# Side chains at the interface of a DUF1508 minibinder

The surface this binder covers is a stretch of β-strands and adjoining loops, where several arginines lie among hydrophobic and aromatic side chains. It belongs to the target, a DUF1508 domain-containing protein from Methylobacterium.

Target sequence: MGATGGHLYTVEVRPSRHDPGRFTWAIRDRGKLVRGSYRPHTSEHAARAVAEAEIERLIGQDGRAGGA

Starting minibinder, 94 residues: SEELRRLVEKHFHGEGYAQFALPGFDGRALAGIESLPPSKSPRGKPYEVILFREVDGELEPASSIHVARRSDIVAAIEILVRRFRAVLAREALQ

The two are predicted to dock like this:
Amino acid sequence: MGATGGHLYTVEVRPSRHDPGRFTWAIRDRGKLVRGSYRPHTSEHAARAVAEAEIERLIGQDGRAGGA
Amino acid sequence: SEELRRLVEKHFHGEGYAQFALPGFDGRALAGIESLPPSKSPRGKPYEVILFREVDGELEPASSIHVARRSDIVAAIEILVRRFRAVLAREALQ
Repeated sequence: MGATGGHLYTVEVRPSRHDPGRFTWAIRDRGKLVRGSYRPHTSEHAARAVAEAEIERLIGQDGRAGGA
Repeated sequence: SEELRRLVEKHFHGEGYAQFALPGFDGRALAGIESLPPSKSPRGKPYEVILFREVDGELEPASSIHVARRSDIVAAIEILVRRFRAVLAREALQ
């Protein structure tokens, strides 16, 4: 859980209901869904890695370092 | 809508995929925007605009529109939102 600028982002990774053996992720801000996986991932680790990267982008507002 | 225009400009830079929560749905609906490669755009409509609804903690596509120009994306979202509100109204009636 990360708290930055009044946000409390949480990540949840779950087995997909529609694609057995695949995983989805969701990011919530104080309980409200703000992002979720577009397509299920092949492993829990892959889903979590993508979700963690997306949280870093949300915390940094645009997720880019040195993009000019 | 000016709010939707700002969200699209903030999140979608003309290529790839962007996603954001739709205002007024308390986290239960999100917009997705995907730029399609030419091989997947036979009608010259390279942008797919998708409304996702949250069901049991998972996002499900509810409806989508393909548009030809980046400037058409906001209007497409507005159409999808109107469609989704009609769906919700019908579901409330059973």

Nothing here is measured: all structures and effects on binding are a model's predictions. Each step is compared with the baseline, the best design so far. Residues belong to the binder unless identified as the target's.

## Step 1

How does L30F/E54M, on strands 2 and 3, affect the design?

Result: It ranks lower and is dropped. In the baseline, L30 rests against target L33 and R35, and E54 also meets target L33. The variant cannot be placed reliably on the target, and neither mutation can be singled out.

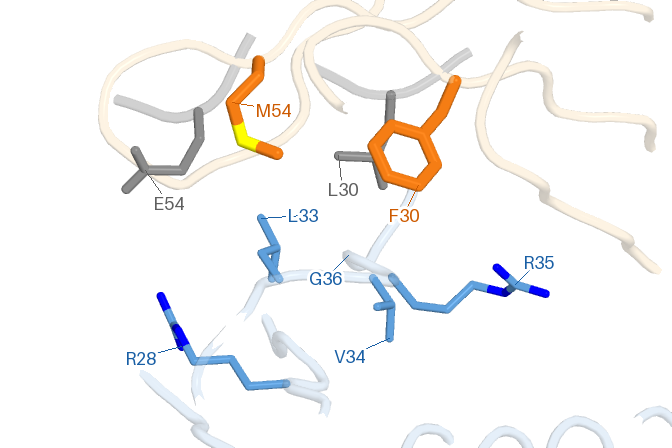
L30F/E54M, with old side chains in gray, new ones in orange, and target R28, L33, V34, R35 and G36 in blue. These views use one predicted model apiece and draw its polar contacts as dashes; some don't hold up in repeat predictions, and the text doesn't count them.

## Step 2

What happens when L30V/I50G shrinks side chains on the same strands?

Result: Computed binding goes down, so the baseline stays. I50 normally lies against target Y38. Removing that side chain while shortening L30 may cost hydrophobic contact, but there is no dependable model of the complex to confirm this.

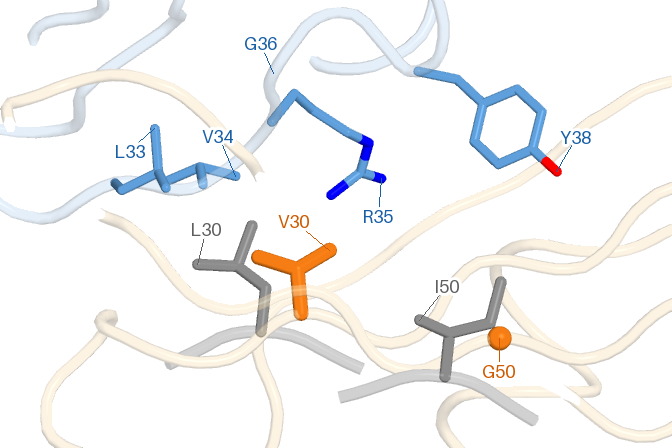
L30V/I50G with target L33, V34, R35, G36 and Y38.

## Step 3

Where does Y17M/G57I, in strand 1 and a loop, rank?

Result: It ranks far lower and is discarded. Beforehand, Y17 contacts target Y38 and G57 grazes target R14 and R28; afterward, the binder's placement is uncertain. Branched isoleucine may strain a loop suited to glycine, though the lost aromatic ring could also matter.

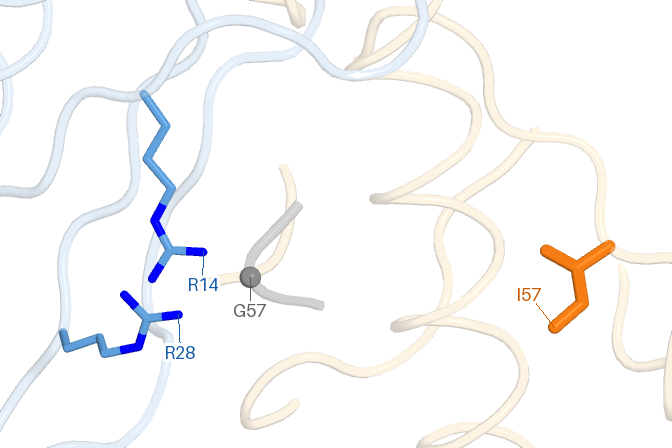
G57I near target R14 and R28, with the variant superimposed on the baseline.

## Step 4

What does Q19K/F52Y do on strands 1 and 3?

Result: The pair is predicted to be severely damaging and is not kept. Baseline Q19 hydrogen-bonds to the backbone of target G36, while F52 sits against target Y38. A positive charge near the target's arginines or an added ring hydroxyl could interfere, but no trustworthy bound arrangement emerges.

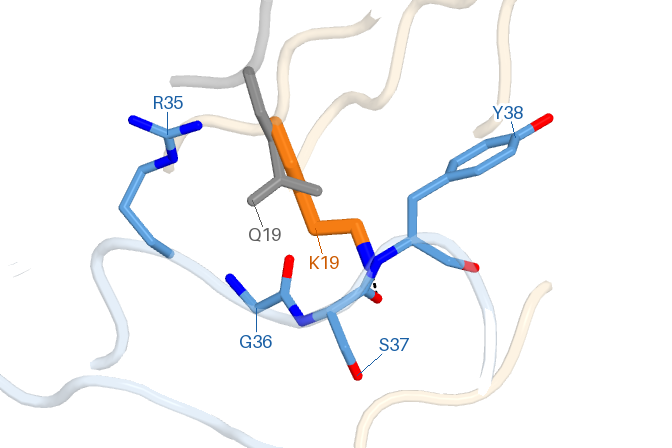
Q19K beside target R35, G36, S37 and Y38.

## Step 5

E54D shortens an acid on strand 3. Does the ranking move?

Result: It barely moves, and E54 stays. Aspartate preserves the contact with target L33 and forms a salt bridge to target R28, while the V55 backbone gains a hydrogen bond to target R17. Extra contacts need not raise a design's rank.

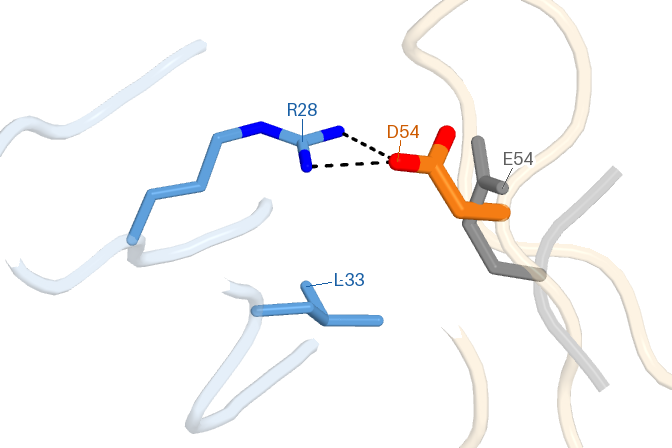
E54D with target R28 and L33.

## Step 6

How does strand 3 respond to the polar mutation I50Q?

Result: It is predicted to be tolerated, leaving the baseline unchanged. Glutamine lies against target Y38 as isoleucine does and also hydrogen-bonds to it. D56 gains a salt bridge to target R17, and the G57 backbone a hydrogen bond to target R28. The cost of shielding an amide from water may offset these gains.

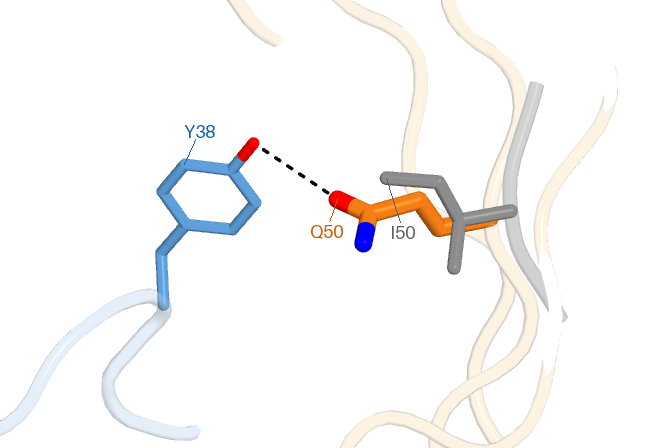
I50Q beside target Y38.

## Step 7

What about I50M, a flexible hydrophobic side chain in the same place?

Result: Computed binding holds about level, and I50 remains. Methionine maintains the packing with target Y38, and the G57 backbone again bonds to target R28. This contact apparently does not require isoleucine's exact shape.

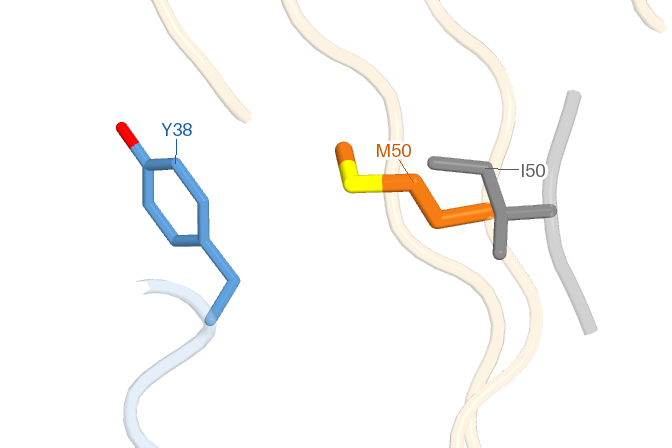
I50M beside target Y38.

## Step 8

D56Q removes a negative charge from a loop. What follows?

Result: The variant roughly ties with the baseline and is not adopted. The backbone hydrogen bond to target R14 survives, plausibly because it needs no particular side chain. Glutamine also leans on target R17 and hydrogen-bonds to it.

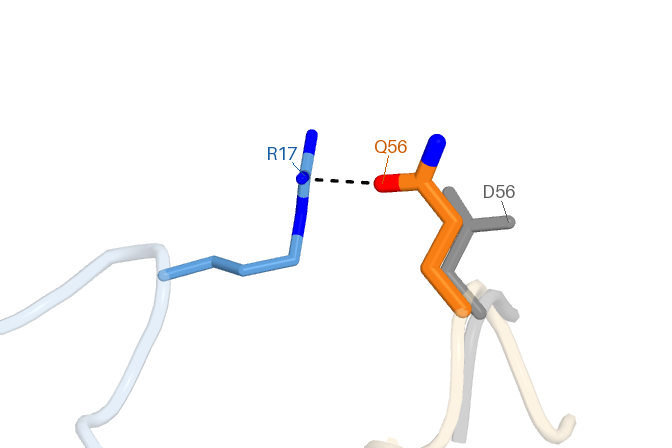
D56Q with target R17.

## Step 9

How does E60L, replacing an acid with leucine on strand 4, fare?

Result: It ranks higher and becomes the baseline. Glutamate only brushes target H18, whereas leucine settles against it. Nonpolar contact with the histidine ring may be what helps in this particular sequence.

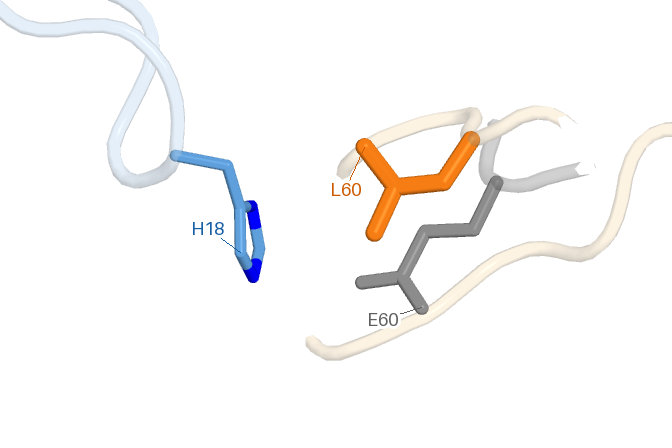
E60L next to target H18.

## Step 10

With L60 in place, what is the effect of Q19I/E54M?

Result: Computed binding goes down sharply, and the pair is dropped. Baseline Q19 hydrogen-bonds with target R35 and G36, and E54 now forms a salt bridge to target R28. The variant has no reliable placement. Losing polar side chains at these sites is a plausible cause, but their shares cannot be separated.

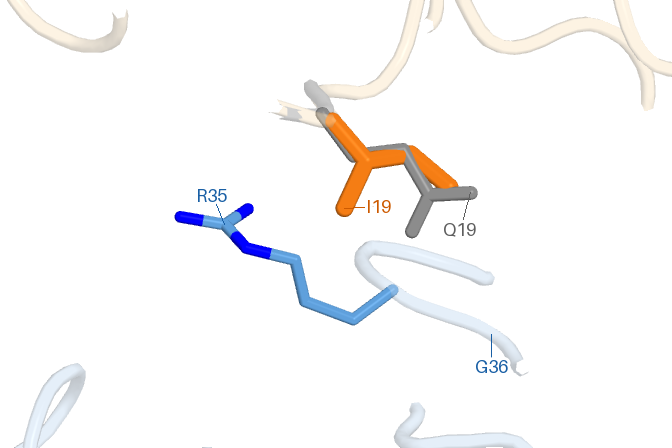
Q19I near target R35 and G36, with the variant overlaid on the baseline.

## Step 11

What does E54V do on its own?

Result: It is predicted to be neutral, so E54 stays. Valine gives up the salt bridge to target R28 and scarcely reaches target L33, while E34 loses its packing against target Y38. That salt bridge therefore appears dispensable.

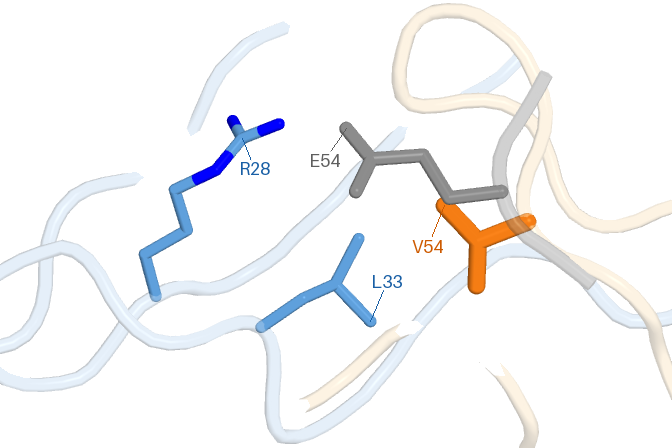
E54V with target R28 and L33.

## Step 12

How does H11K, in helix 1, compare with the baseline?

Result: It comes out behind in the prediction, and H11 is retained. Histidine hydrogen-bonds to target R35, but lysine finds no lasting partner. A likely reason is that charged lysine cannot accept a hydrogen bond and is repelled by arginine.

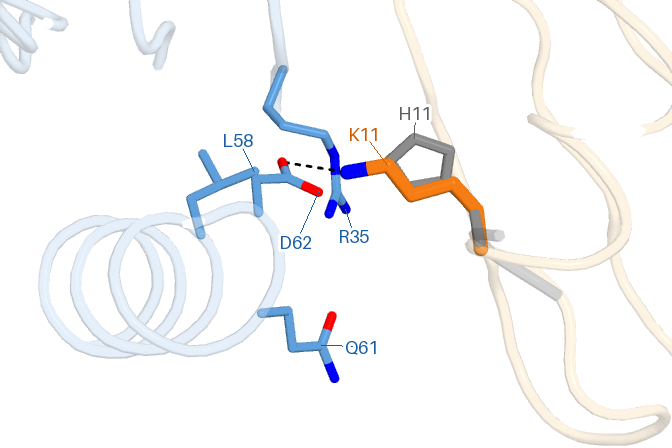
H11K with target R35, L58, Q61 and D62.

## Step 13

Where does I50L/D56F, in strand 3 and the following loop, land?

Result: It lands far below the baseline and is set aside. Before the change, I50 contacts target Y38 and D56 just skims target R17. With the variant's position unresolved, the contacts do not explain so large a fall.

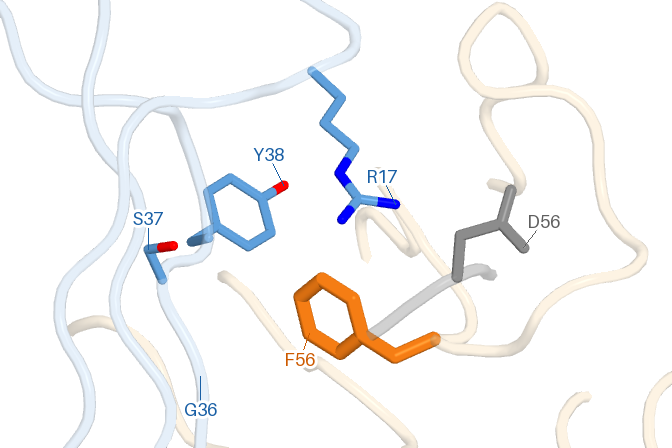
D56F with target R17, G36, S37 and Y38, the variant aligned onto the baseline.

## Step 14

E34D/I50Y shortens an acid on strand 2 and adds a ring on strand 3. What is the outcome?

Result: The modelled interface deteriorates, and the baseline stands. E34 hydrogen-bonds to target Y38, rests against it and forms a salt bridge to target R39; aspartate hardly reaches either. Y50 still meets target Y38, and E58 gains a salt bridge to target R17. Lost reach may be responsible, although I50Y could contribute.

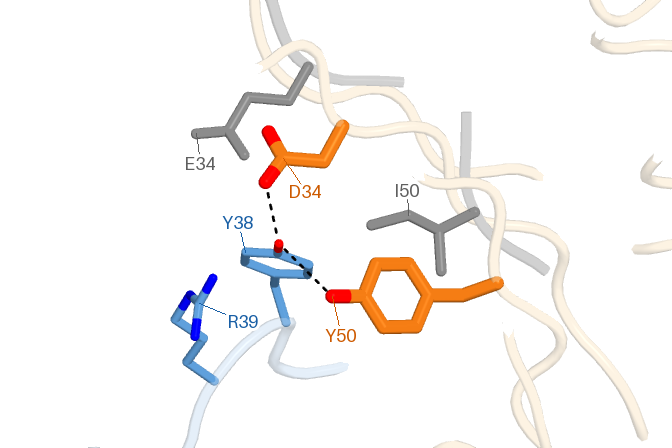
E34D/I50Y beside target Y38 and R39.

## Step 15

What comes of Y17Q/L30F, on strands 1 and 2?

Result: The pair is predicted to be advantageous and is carried forward. Q17 keeps tyrosine's contact with target Y38, while F30 keeps leucine's contacts with target L33 and V34 but not R35. The I33 backbone gains a hydrogen bond to target Y38, and V55 meets target H18.

Meanwhile, D26 and E54 lose their salt bridges to target K32 and R28, and E34 loses its hydrogen bond to target Y38. The binder may be seating itself differently, and neither mutation alone can take the credit.

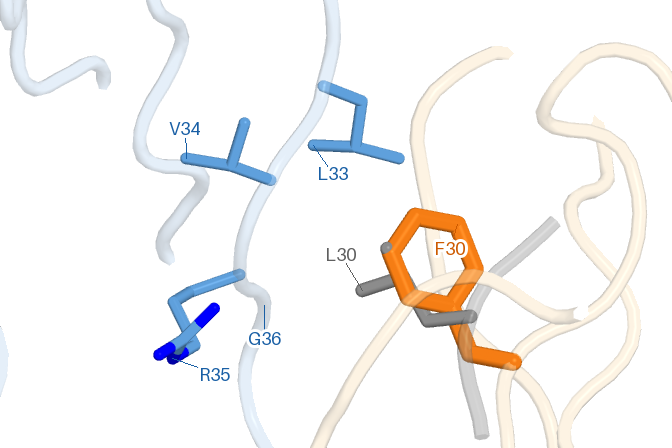
L30F with target L33, V34, R35 and G36.

## Step 16

How does this baseline respond to F52L/L60E?

Result: The variant ranks far lower and is rejected. L52 still touches target Y38, and E60 hydrogen-bonds to target H18 in place of leucine's packing. Among other shifts, E48 gains a salt bridge to target R39, while H11 and E58 lose hydrogen bonds to target R35 and S16. Leucine may be a poor substitute for the F52 ring, but this pair alone cannot establish that.

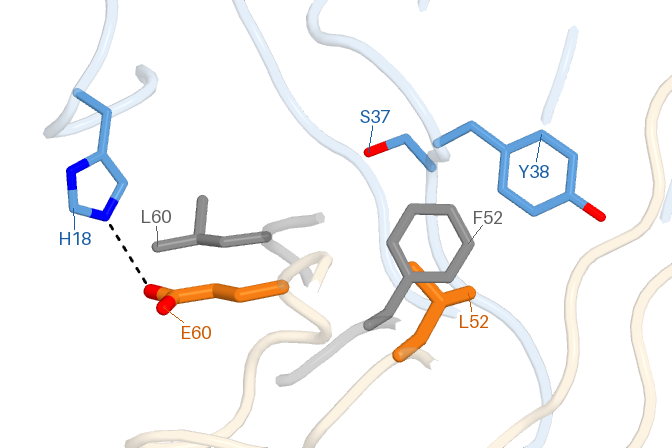
F52L/L60E with target H18, S37 and Y38.

## Step 17

Q17Y/F52A restores one ring and removes another. How does it rank?

Result: It comes out far behind in the prediction and is not kept. Both positions lose contact with target Y38: Y17 lies against the target's E54 instead, and A52 has no consistent partner. P61 now meets target Y38, apparently without compensating, and V55 leaves target H18.

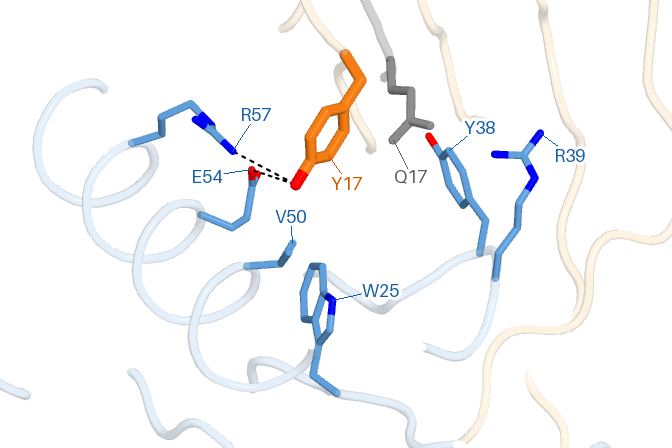
Q17Y with target W25, Y38, R39, V50, E54 and R57.

## Step 18

What do the loop mutations P38D/D56E do?

Result: They are predicted to be tolerated, without displacing the baseline. Position 38 makes no persistent target contact either way. E56 keeps the salt bridge to target R17 and lies along it, but the backbone bond to target R14 disappears, as does V55's contact with target H18.

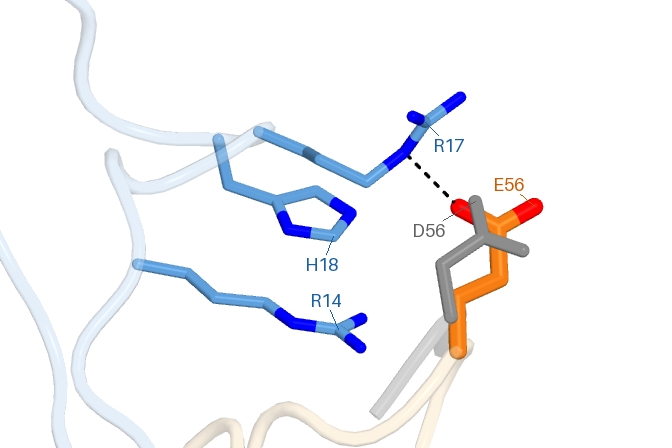
D56E near target R14, R17 and H18.

## Step 19

What happens with L60E alone?

Result: Computed binding goes up, making this the baseline. Position 60 trades packing against target H18 for a salt bridge to target R17. E58 leaves target S16 and pairs with target R14, the G57 backbone bonds to target R28, and V55 parts from target H18.

This reverses step 9, suggesting that the preference at position 60 depends on whether Y17Q/L30F is present. It also implicates F52L in step 16, since that mutation is all that separates the two variants.

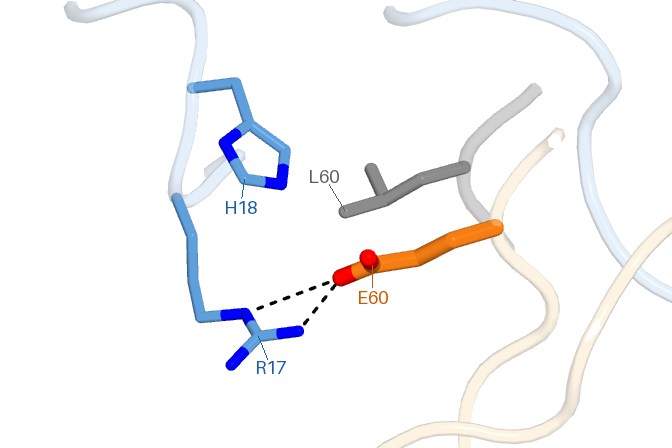
L60E with target R17 and H18.

## What this target wants from a binder

The best design is that of step 19. It ranks far above the start while differing from it only by Y17Q/L30F.

Final sequence: SEELRRLVEKHFHGEGQAQFALPGFDGRAFAGIESLPPSKSPRGKPYEVILFREVDGELEPASSIHVARRSDIVAAIEILVRRFRAVLAREALQ

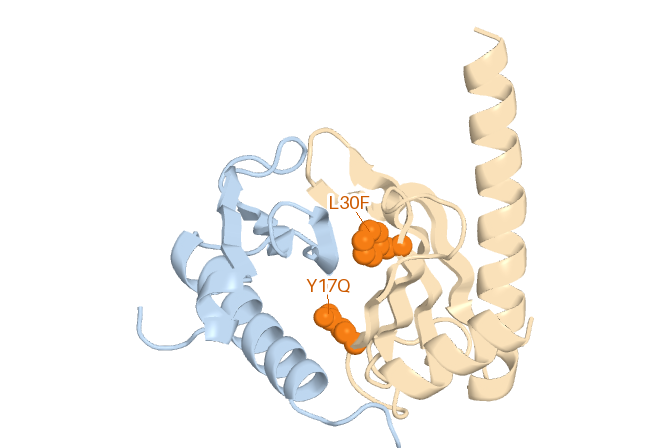
The final complex, with the target in pale blue, the binder in pale orange and the side chains changed by Y17Q/L30F as orange spheres.

The predictions favor surrounding target Y38 with Q17, Q19, I50 and F52, supported by backbone hydrogen bonds from A18 and I33. Phenylalanine is preferred at position 52, whereas position 50 also accepts methionine or glutamine. Along the adjoining target strand, they favor hydrophobic F30 (together with Q17) against target V34, and a Q19 amide bonded to the backbone of target G36. L59, never varied, covers target L33, R35 and G36.

Acids face the target's arginines in the best model: E34 pairs with target R39, E58 with target R14, and D56 and E60 with target R17. Position 54 tolerates aspartate or valine, position 56 glutamine or glutamate, and the choice at position 60 depends on the surrounding sequence.

The predictions argue most directly against lysine at position 11 and a smaller, nonaromatic side chain at 52. On the weaker evidence of paired mutations, they also discourage replacing Q19, shortening E34, removing the side chain at 50, and putting bulky hydrophobic residues at loop positions 56 and 57.